The target was a carbohydrate-binding domain-containing protein from Bacteroides, possibly a single domain of a longer chain. Its site ran along a strand around D149 to N152, with F139, M141 and F143 on one side and F32, I112 and R157 toward the far end. All structures here were computer models, and every binding outcome was predicted from them rather than measured.

Target sequence: MTPLIAQDTISVSYESPKDAFVQKLMDFQGIFGFDVIVRTSHKNLPYKLYMVRCTDGKTERKALNEEIPCKMDSAQHFYFFAQAESADSVHIDCQHRVGTILHVPIATKSCILMETLPTKTYTLADRIPLMAYTTGAKFKMDFNGQTVDAINFCEVRYSKTHPSEWYEKFSIKDYIYFELEFQP

Starting binder, a minibinder of 64 residues: SKPMLIIDVDGKIEIQIWEKDGKSIVIVYNVADDGTLEEEARYDNVEYSEALKIAEATVKEILS

Predicted structure:
Amino acid sequence: MTPLIAQDTISVSYESPKDAFVQKLMDFQGIFGFDVIVRTSHKNLPYKLYMVRCTDGKTERKALNEEIPCKMDSAQHFYFFAQAESADSVHIDCQHRVGTILHVPIATKSCILMETLPTKTYTLADRIPLMAYTTGAKFKMDFNGQTVDAINFCEVRYSKTHPSEWYEKFSIKDYIYFELEFQP
Amino acid sequence: SKPMLIIDVDGKIEIQIWEKDGKSIVIVYNVADDGTLEEEARYDNVEYSEALKIAEATVKEILS
Repeated sequence: MTPLIAQDTISVSYESPKDAFVQKLMDFQGIFGFDVIVRTSHKNLPYKLYMVRCTDGKTERKALNEEIPCKMDSAQHFYFFAQAESADSVHIDCQHRVGTILHVPIATKSCILMETLPTKTYTLADRIPLMAYTTGAKFKMDFNGQTVDAINFCEVRYSKTHPSEWYEKFSIKDYIYFELEFQP
Repeated sequence: SKPMLIIDVDGKIEIQIWEKDGKSIVIVYNVADDGTLEEEARYDNVEYSEALKIAEATVKEILS
């Protein structure tokens, strides 16, 4: 009988603010926000959080907590907020064991903070996408022979597609996503 | 609240459909010359199918 490898199922879930007044204040300020909850049966589990920029199908990956290892127990909240500060810059705040404040030069028109869950469960070996700042899939809508331009966010959100594939599948040319990686 | 669909009508009107609590919100914006969105109409708590009908009716009125 081979020894069991201490491997676990990692789950990710998403919550929005439940307080109606908070939701209205965020809407008034143009703030997107999510509470991303990562759960595991492990304790004292080391991890890193990365920001990945995809530009014309090329990716660039940066660790956000490179110098001080972070550790989690059975559940860890990753709070993400995003607010366009101009047409070409977004203010993003990510709070977990540490906080990271980012000012990212990126076009903000029709961009949102979006859930990235391609599956509901992961392993310790996976690169786990938590959140993206992105536009959606562009398409044409037809109304009695007249066409208008549209953007479908649901097509991307529910695609079960890892964000690294969004350029190829949805022609999204410039976006960022945040991914979690365990360091067991 | 999360965006589901954004429709651009001639650069003059933008229609946004959002999801909240299993229902849709439709927001119709006038687009100013500088790109500023100015809310013209809002339809809360509608089914997604009704939201699409509202968007269709709005597009037809603008483009007719």

The binder's first strand paired with the target's through backbone hydrogen bonds from M4, I6 and D8, while its helix rested against F143. Below, F32 and all residues numbered above 100 belong to the target, and the rest to the binder.

The first candidate, K2R, was predicted to bind about as tightly as the starting design. Arginine kept the lysine's salt bridge with E115, its hydrogen bond to Y158 and its packing against the like-charged R157. Either long, positive side chain apparently served, and K2 stayed.

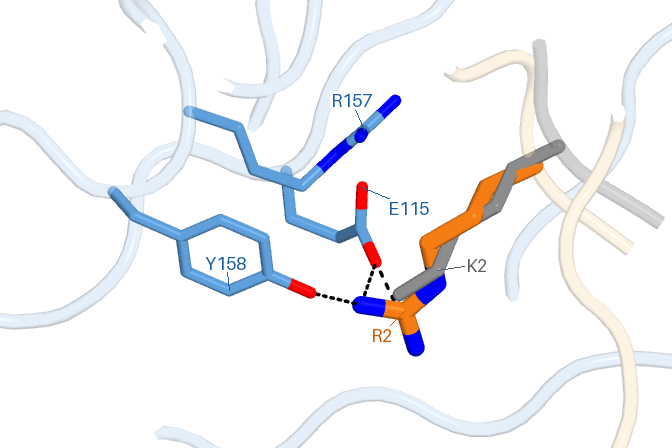
K2R beside target E115, R157 and Y158, with the old side chain gray, the new one orange and target residues blue. In every panel, a dashed line is a polar contact in that particular model; a bond that most other predictions lack is treated as absent in the text.

In terms of predicted binding, K12E was neither a gain nor a loss. This position on the binder's second strand had no steady target contact with either charge, which probably explains the indifference. The replacement was not kept.

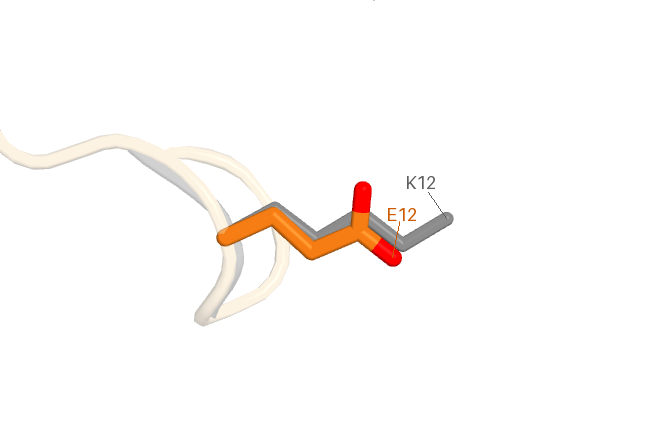
K12E, with no target residue close enough to be drawn.

With D8I+V59K included, the binder was expected to fall far behind the starting design. I8 preserved the backbone bond to D149 and removed a like-charge pairing. In the helix, K59 still lay against F143 and added a bond to its backbone, but L63 lost its hold on Q146. A charge beside the aromatic ring may have been costly, though either replacement could have been responsible. Both were dropped.

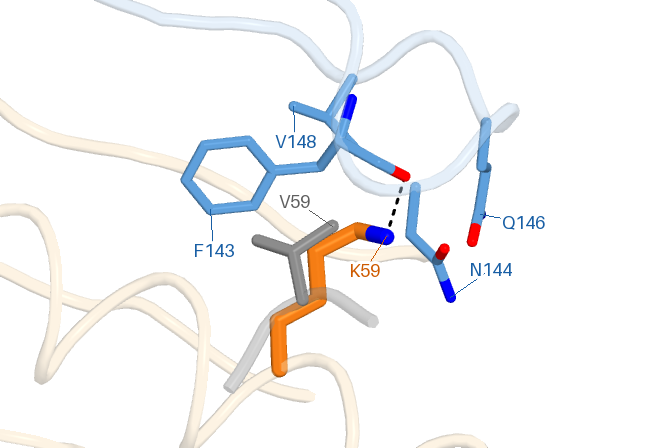
V59K near target F143, N144, Q146 and V148.

Next came L5V+K60H, and predicted affinity held steady. The shorter V5 retained F139 but no longer reached M141 or N152, while H60 traded the lysine's glancing touch on N144 for a hydrogen bond to the F143 backbone. The effects may have canceled or both been small, and the starting design remained.

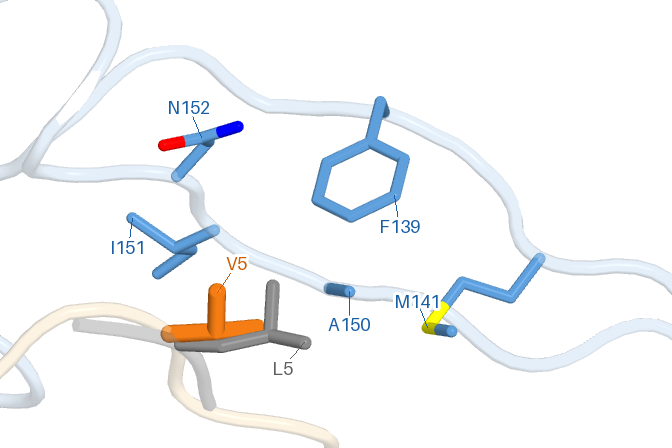
L5V among target F139, M141, A150, I151 and N152.

The E56A+V59E candidate bound more loosely in the model. Both helix positions still touched F143 and each gained a hydrogen bond to N144, while L63 lost its bond to Q146. This was another unfavorable pair with a charge at position 59, hinting that a nonpolar residue suited that spot. It was set aside.

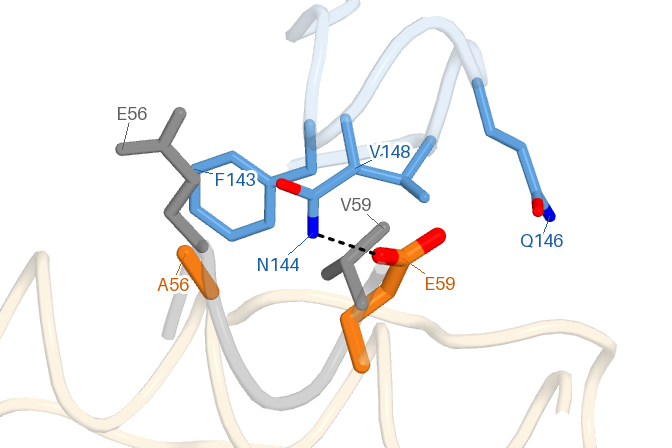
E56A+V59E near target F143, N144, Q146 and V148.

For computed binding, P3V+E56R was an improvement over the starting design. V3 gave up the proline's contact with F32 but kept I112, F153 and the backbone bond to R157. The long R56 reached M141 as well as F143, and the helix made new contacts through V59 with V148 and L63 with F143. Broader nonpolar packing may have helped, though the credit could not be divided. This became the best design so far.

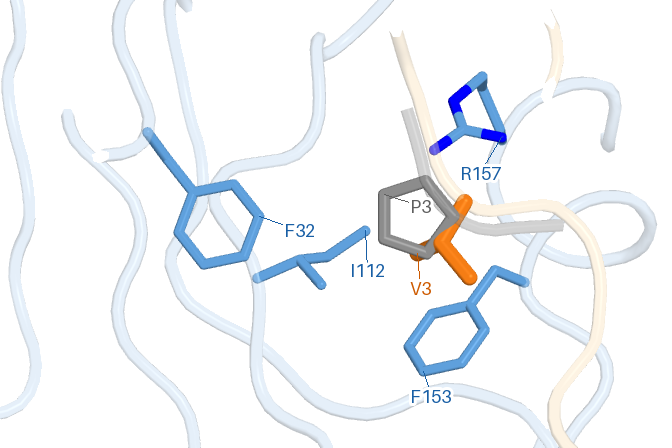
P3V against target F32, I112, F153 and R157.

Carrying E19R+R56H, the binder was predicted to underperform the best design so far. E19, on the second strand, had been hydrogen bonding to Y158, whereas arginine there found no steady partner. H56 touched M141 and F143 just as R56 had. The lost bond was the visible difference, but not a proven cause, and neither replacement was kept.

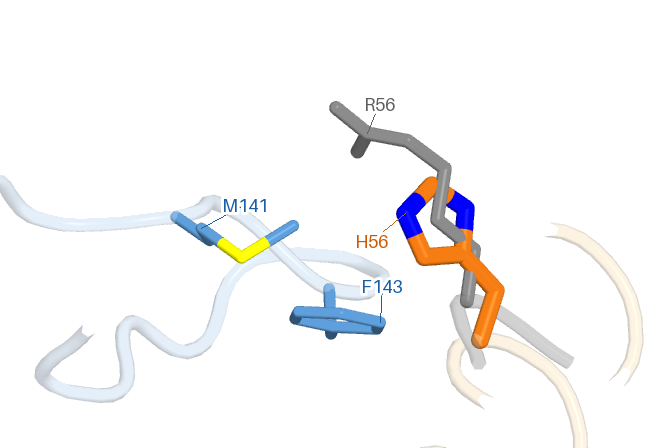
R56H beside target M141 and F143.

A51V+R56Q followed, and modeled affinity improved. Position 51 in the helix made no steady target contact before or after. Q56 left M141, lay against F143 and N144, and formed a backbone hydrogen bond to N144. Meanwhile I7 and V9 came against F143 and D10 bonded to Q146, although the E19 bond to Y158 disappeared. Closer enclosure of F143 plausibly accounted for the gain, and the pair was carried forward together.

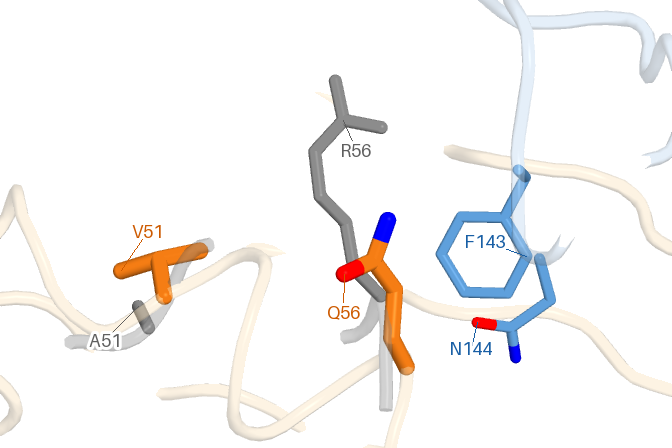
A51V+R56Q with target F143 and N144, the old binder laid onto the new pose.

With I6P+E14D, the binder was predicted to bind far more loosely, and the model could not place it reliably. I6 had packed against S110 and F153 and bonded to the I151 backbone, while E14 had only grazed S110. Proline lacks a backbone NH and fits poorly within a strand, so disrupted pairing was the likeliest explanation. The pair was discarded.

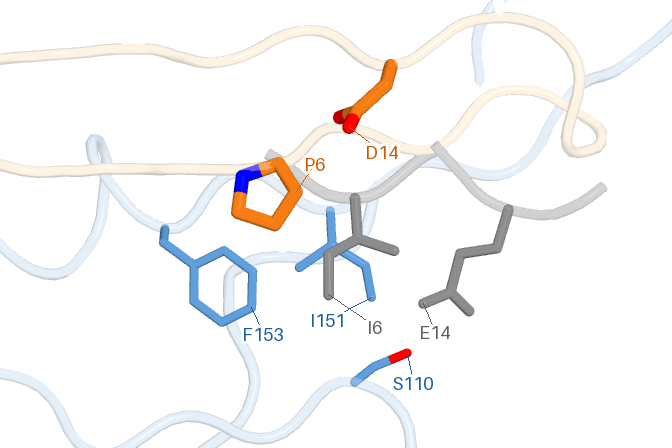
I6P+E14D with target S110, I151 and F153.

In predicted binding, V3L was a step forward from the best design so far. Leucine had the same partners as valine, packing against I112 and F153 and keeping the backbone bond to R157. The contacts alone did not explain the gain, but a slightly longer aliphatic side chain may have filled this hydrophobic patch better. L3 was adopted.

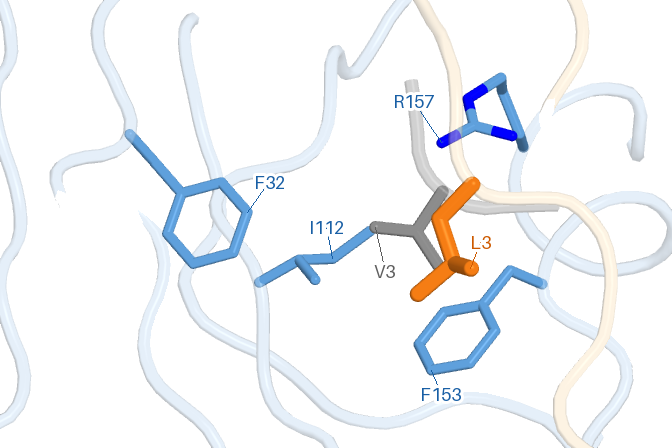
V3L against target F32, I112, F153 and R157.

As long as I7E+D8H was present, the binder was expected to trail the best design so far by a wide margin. E7 still lay against M141 and F143, and H8 kept the backbone bond to D149. The partners were the same, but a carboxylate now occupied a greasy spot, where shedding its water would probably be expensive. H8 could also have contributed, and both were rejected.

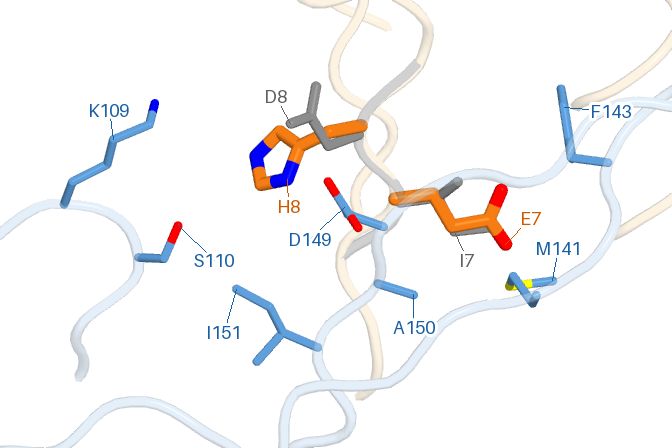
I7E+D8H near target M141, F143, D149, A150 and I151.

The next candidate was L3W, and predicted affinity worsened. Tryptophan added F32 and S110 to the leucine's partners, yet neighboring M4 lost its backbone hydrogen bond with C154. The large ring may have pushed the end of the strand out of place, so that touching more of the target did not pay. L3 stayed.

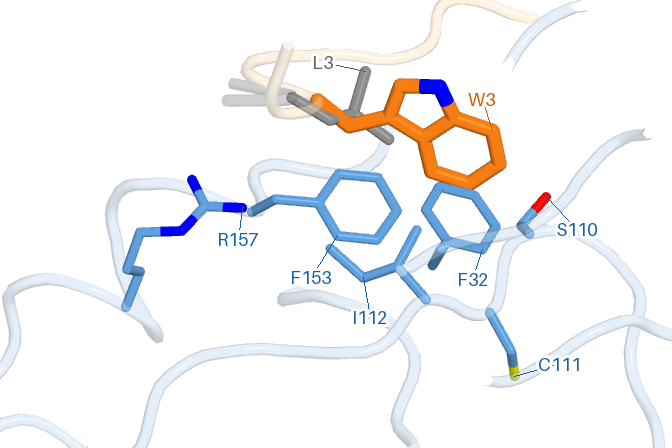
L3W among target F32, S110, C111, I112, F153 and R157.

L3P+Q56L gave a binder predicted to hold the target more loosely. Restoring proline brought back the F32 contact, but the bond between M4 and C154 was again missing. L56 still touched F143 and N144 but lacked the backbone bond to N144, and I7 came away from F143. Both ends of the interface had changed, so the loss could not be assigned, and the pair was dropped.

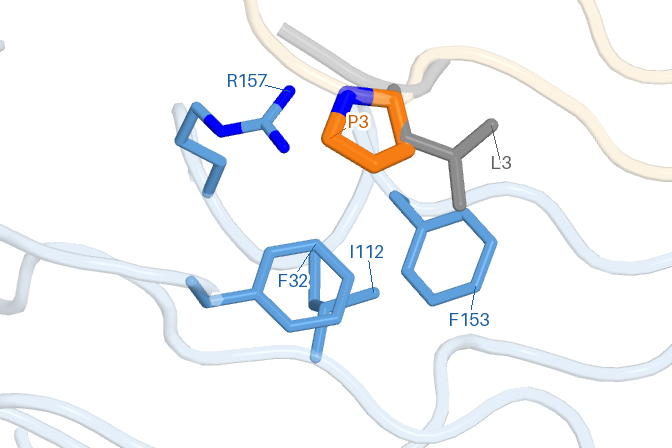
L3P against target F32, I112, F153 and R157.

As far as computed binding went, D8S was level with the best design so far. Serine kept the backbone bond to D149 and removed the negative charge beside it. That repulsion apparently cost little, and the position seemed to work mainly through its backbone. D8 was retained.

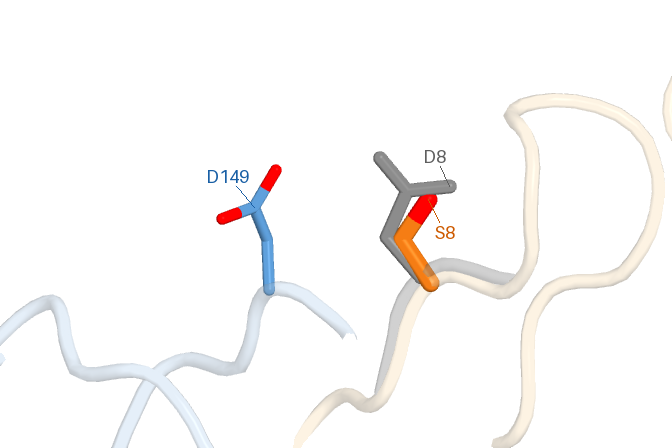
D8S beside target D149.

With L3Y+D8N in place, the binder was expected to underperform badly. Y3 touched I112 and F153 as leucine had, but M4 lost its bond with C154. N8, like serine, preserved the backbone pairing with D149 without the charge. The earlier single replacements made tyrosine the stronger suspect, and neither was kept.

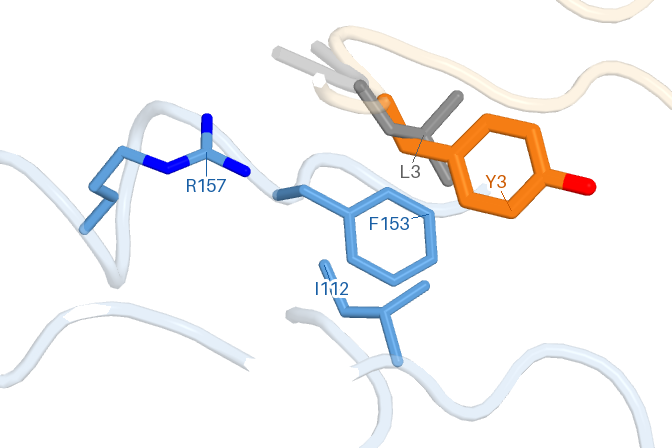
L3Y beside target I112, F153 and R157.

Then came L3V+I6W, and modeled affinity fell sharply. V3 kept the leucine's partners. W6 kept the backbone bond to I151 and added I112 to its packing on S110 and F153, while I7 lost F143. Valine had already proved less favorable than leucine at position 3, and the bulky tryptophan may have added strain in the middle of the strand. The pair was discarded.

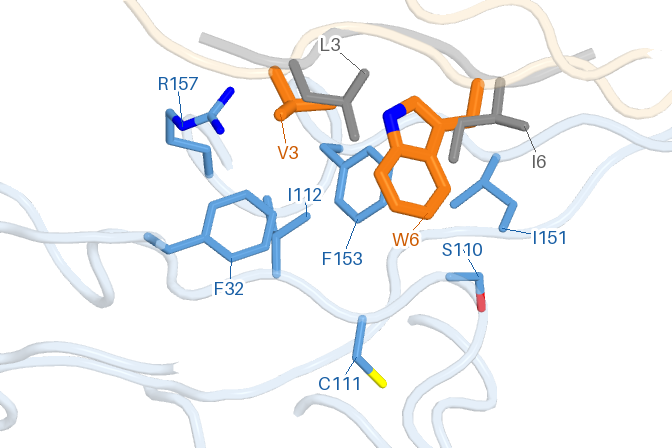
L3V+I6W near target F32, S110, I112, I151, F153 and R157.

On its own, L3Y was predicted to bind far more loosely than the best design so far. Tyrosine again kept I112, F153 and the backbone bond to R157, and again M4 lost C154. It therefore needed no help from D8N to produce a large drop. Since the bigger tryptophan had fared less badly, ring shape or the polar hydroxyl probably mattered as well as size. L3 was kept.

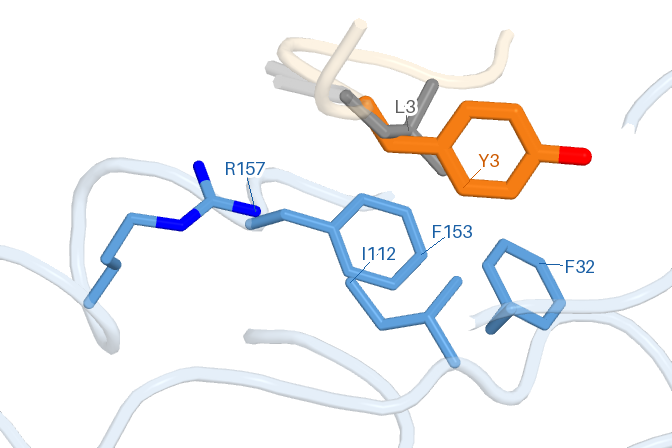
L3Y against target F32, I112, F153 and R157.

The best design overall was the one reached with V3L, which differed from the start by P3L+A51V+E56Q. It was predicted to bind far better than the starting design, with a confidently modeled interface.

Final sequence: SKLMLIIDVDGKIEIQIWEKDGKSIVIVYNVADDGTLEEEARYDNVEYSEVLKIAQATVKEILS

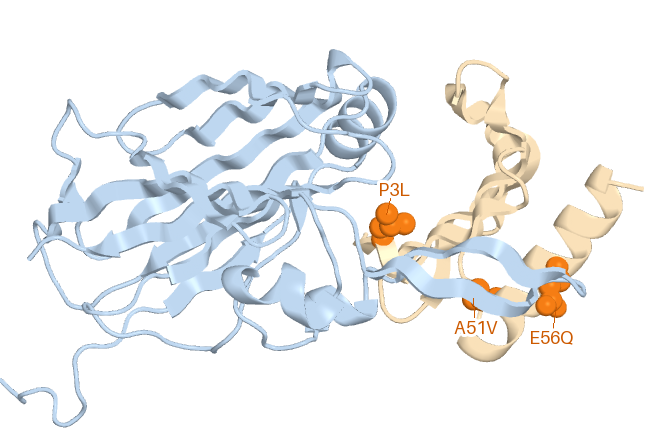
The final complex, with the target pale blue, the binder pale orange and the side chains that differ from the start as orange spheres.

The predictions favored a binder whose first strand paired cleanly with the target, with backbone bonds from position 3 to R157, M4 to F153 and C154, I6 to I151 and position 8 to D149. Position 3 wanted a medium aliphatic side chain against I112 and F153, with leucine the best tried. Position 2 accepted lysine or arginine opposite E115, and position 8 took serine as readily as aspartate.

The other anchor was target F143, surrounded in the favored design by the binder's nonpolar I7, V9, I15, A55 and V59, with L5 nearby on F139. Neutral, polar Q56 lay between F143 and N144, and D10 bonded to Q146. The clearest thing to avoid was an aromatic ring at position 3. Proline or tryptophan at position 6 and charges at 7 or 59 also appeared only in candidates predicted to bind worse, although each was tested alongside another replacement. Across these models, extra contacts were a poor guide, and intact strand pairing with well-fitted nonpolar side chains was a better one.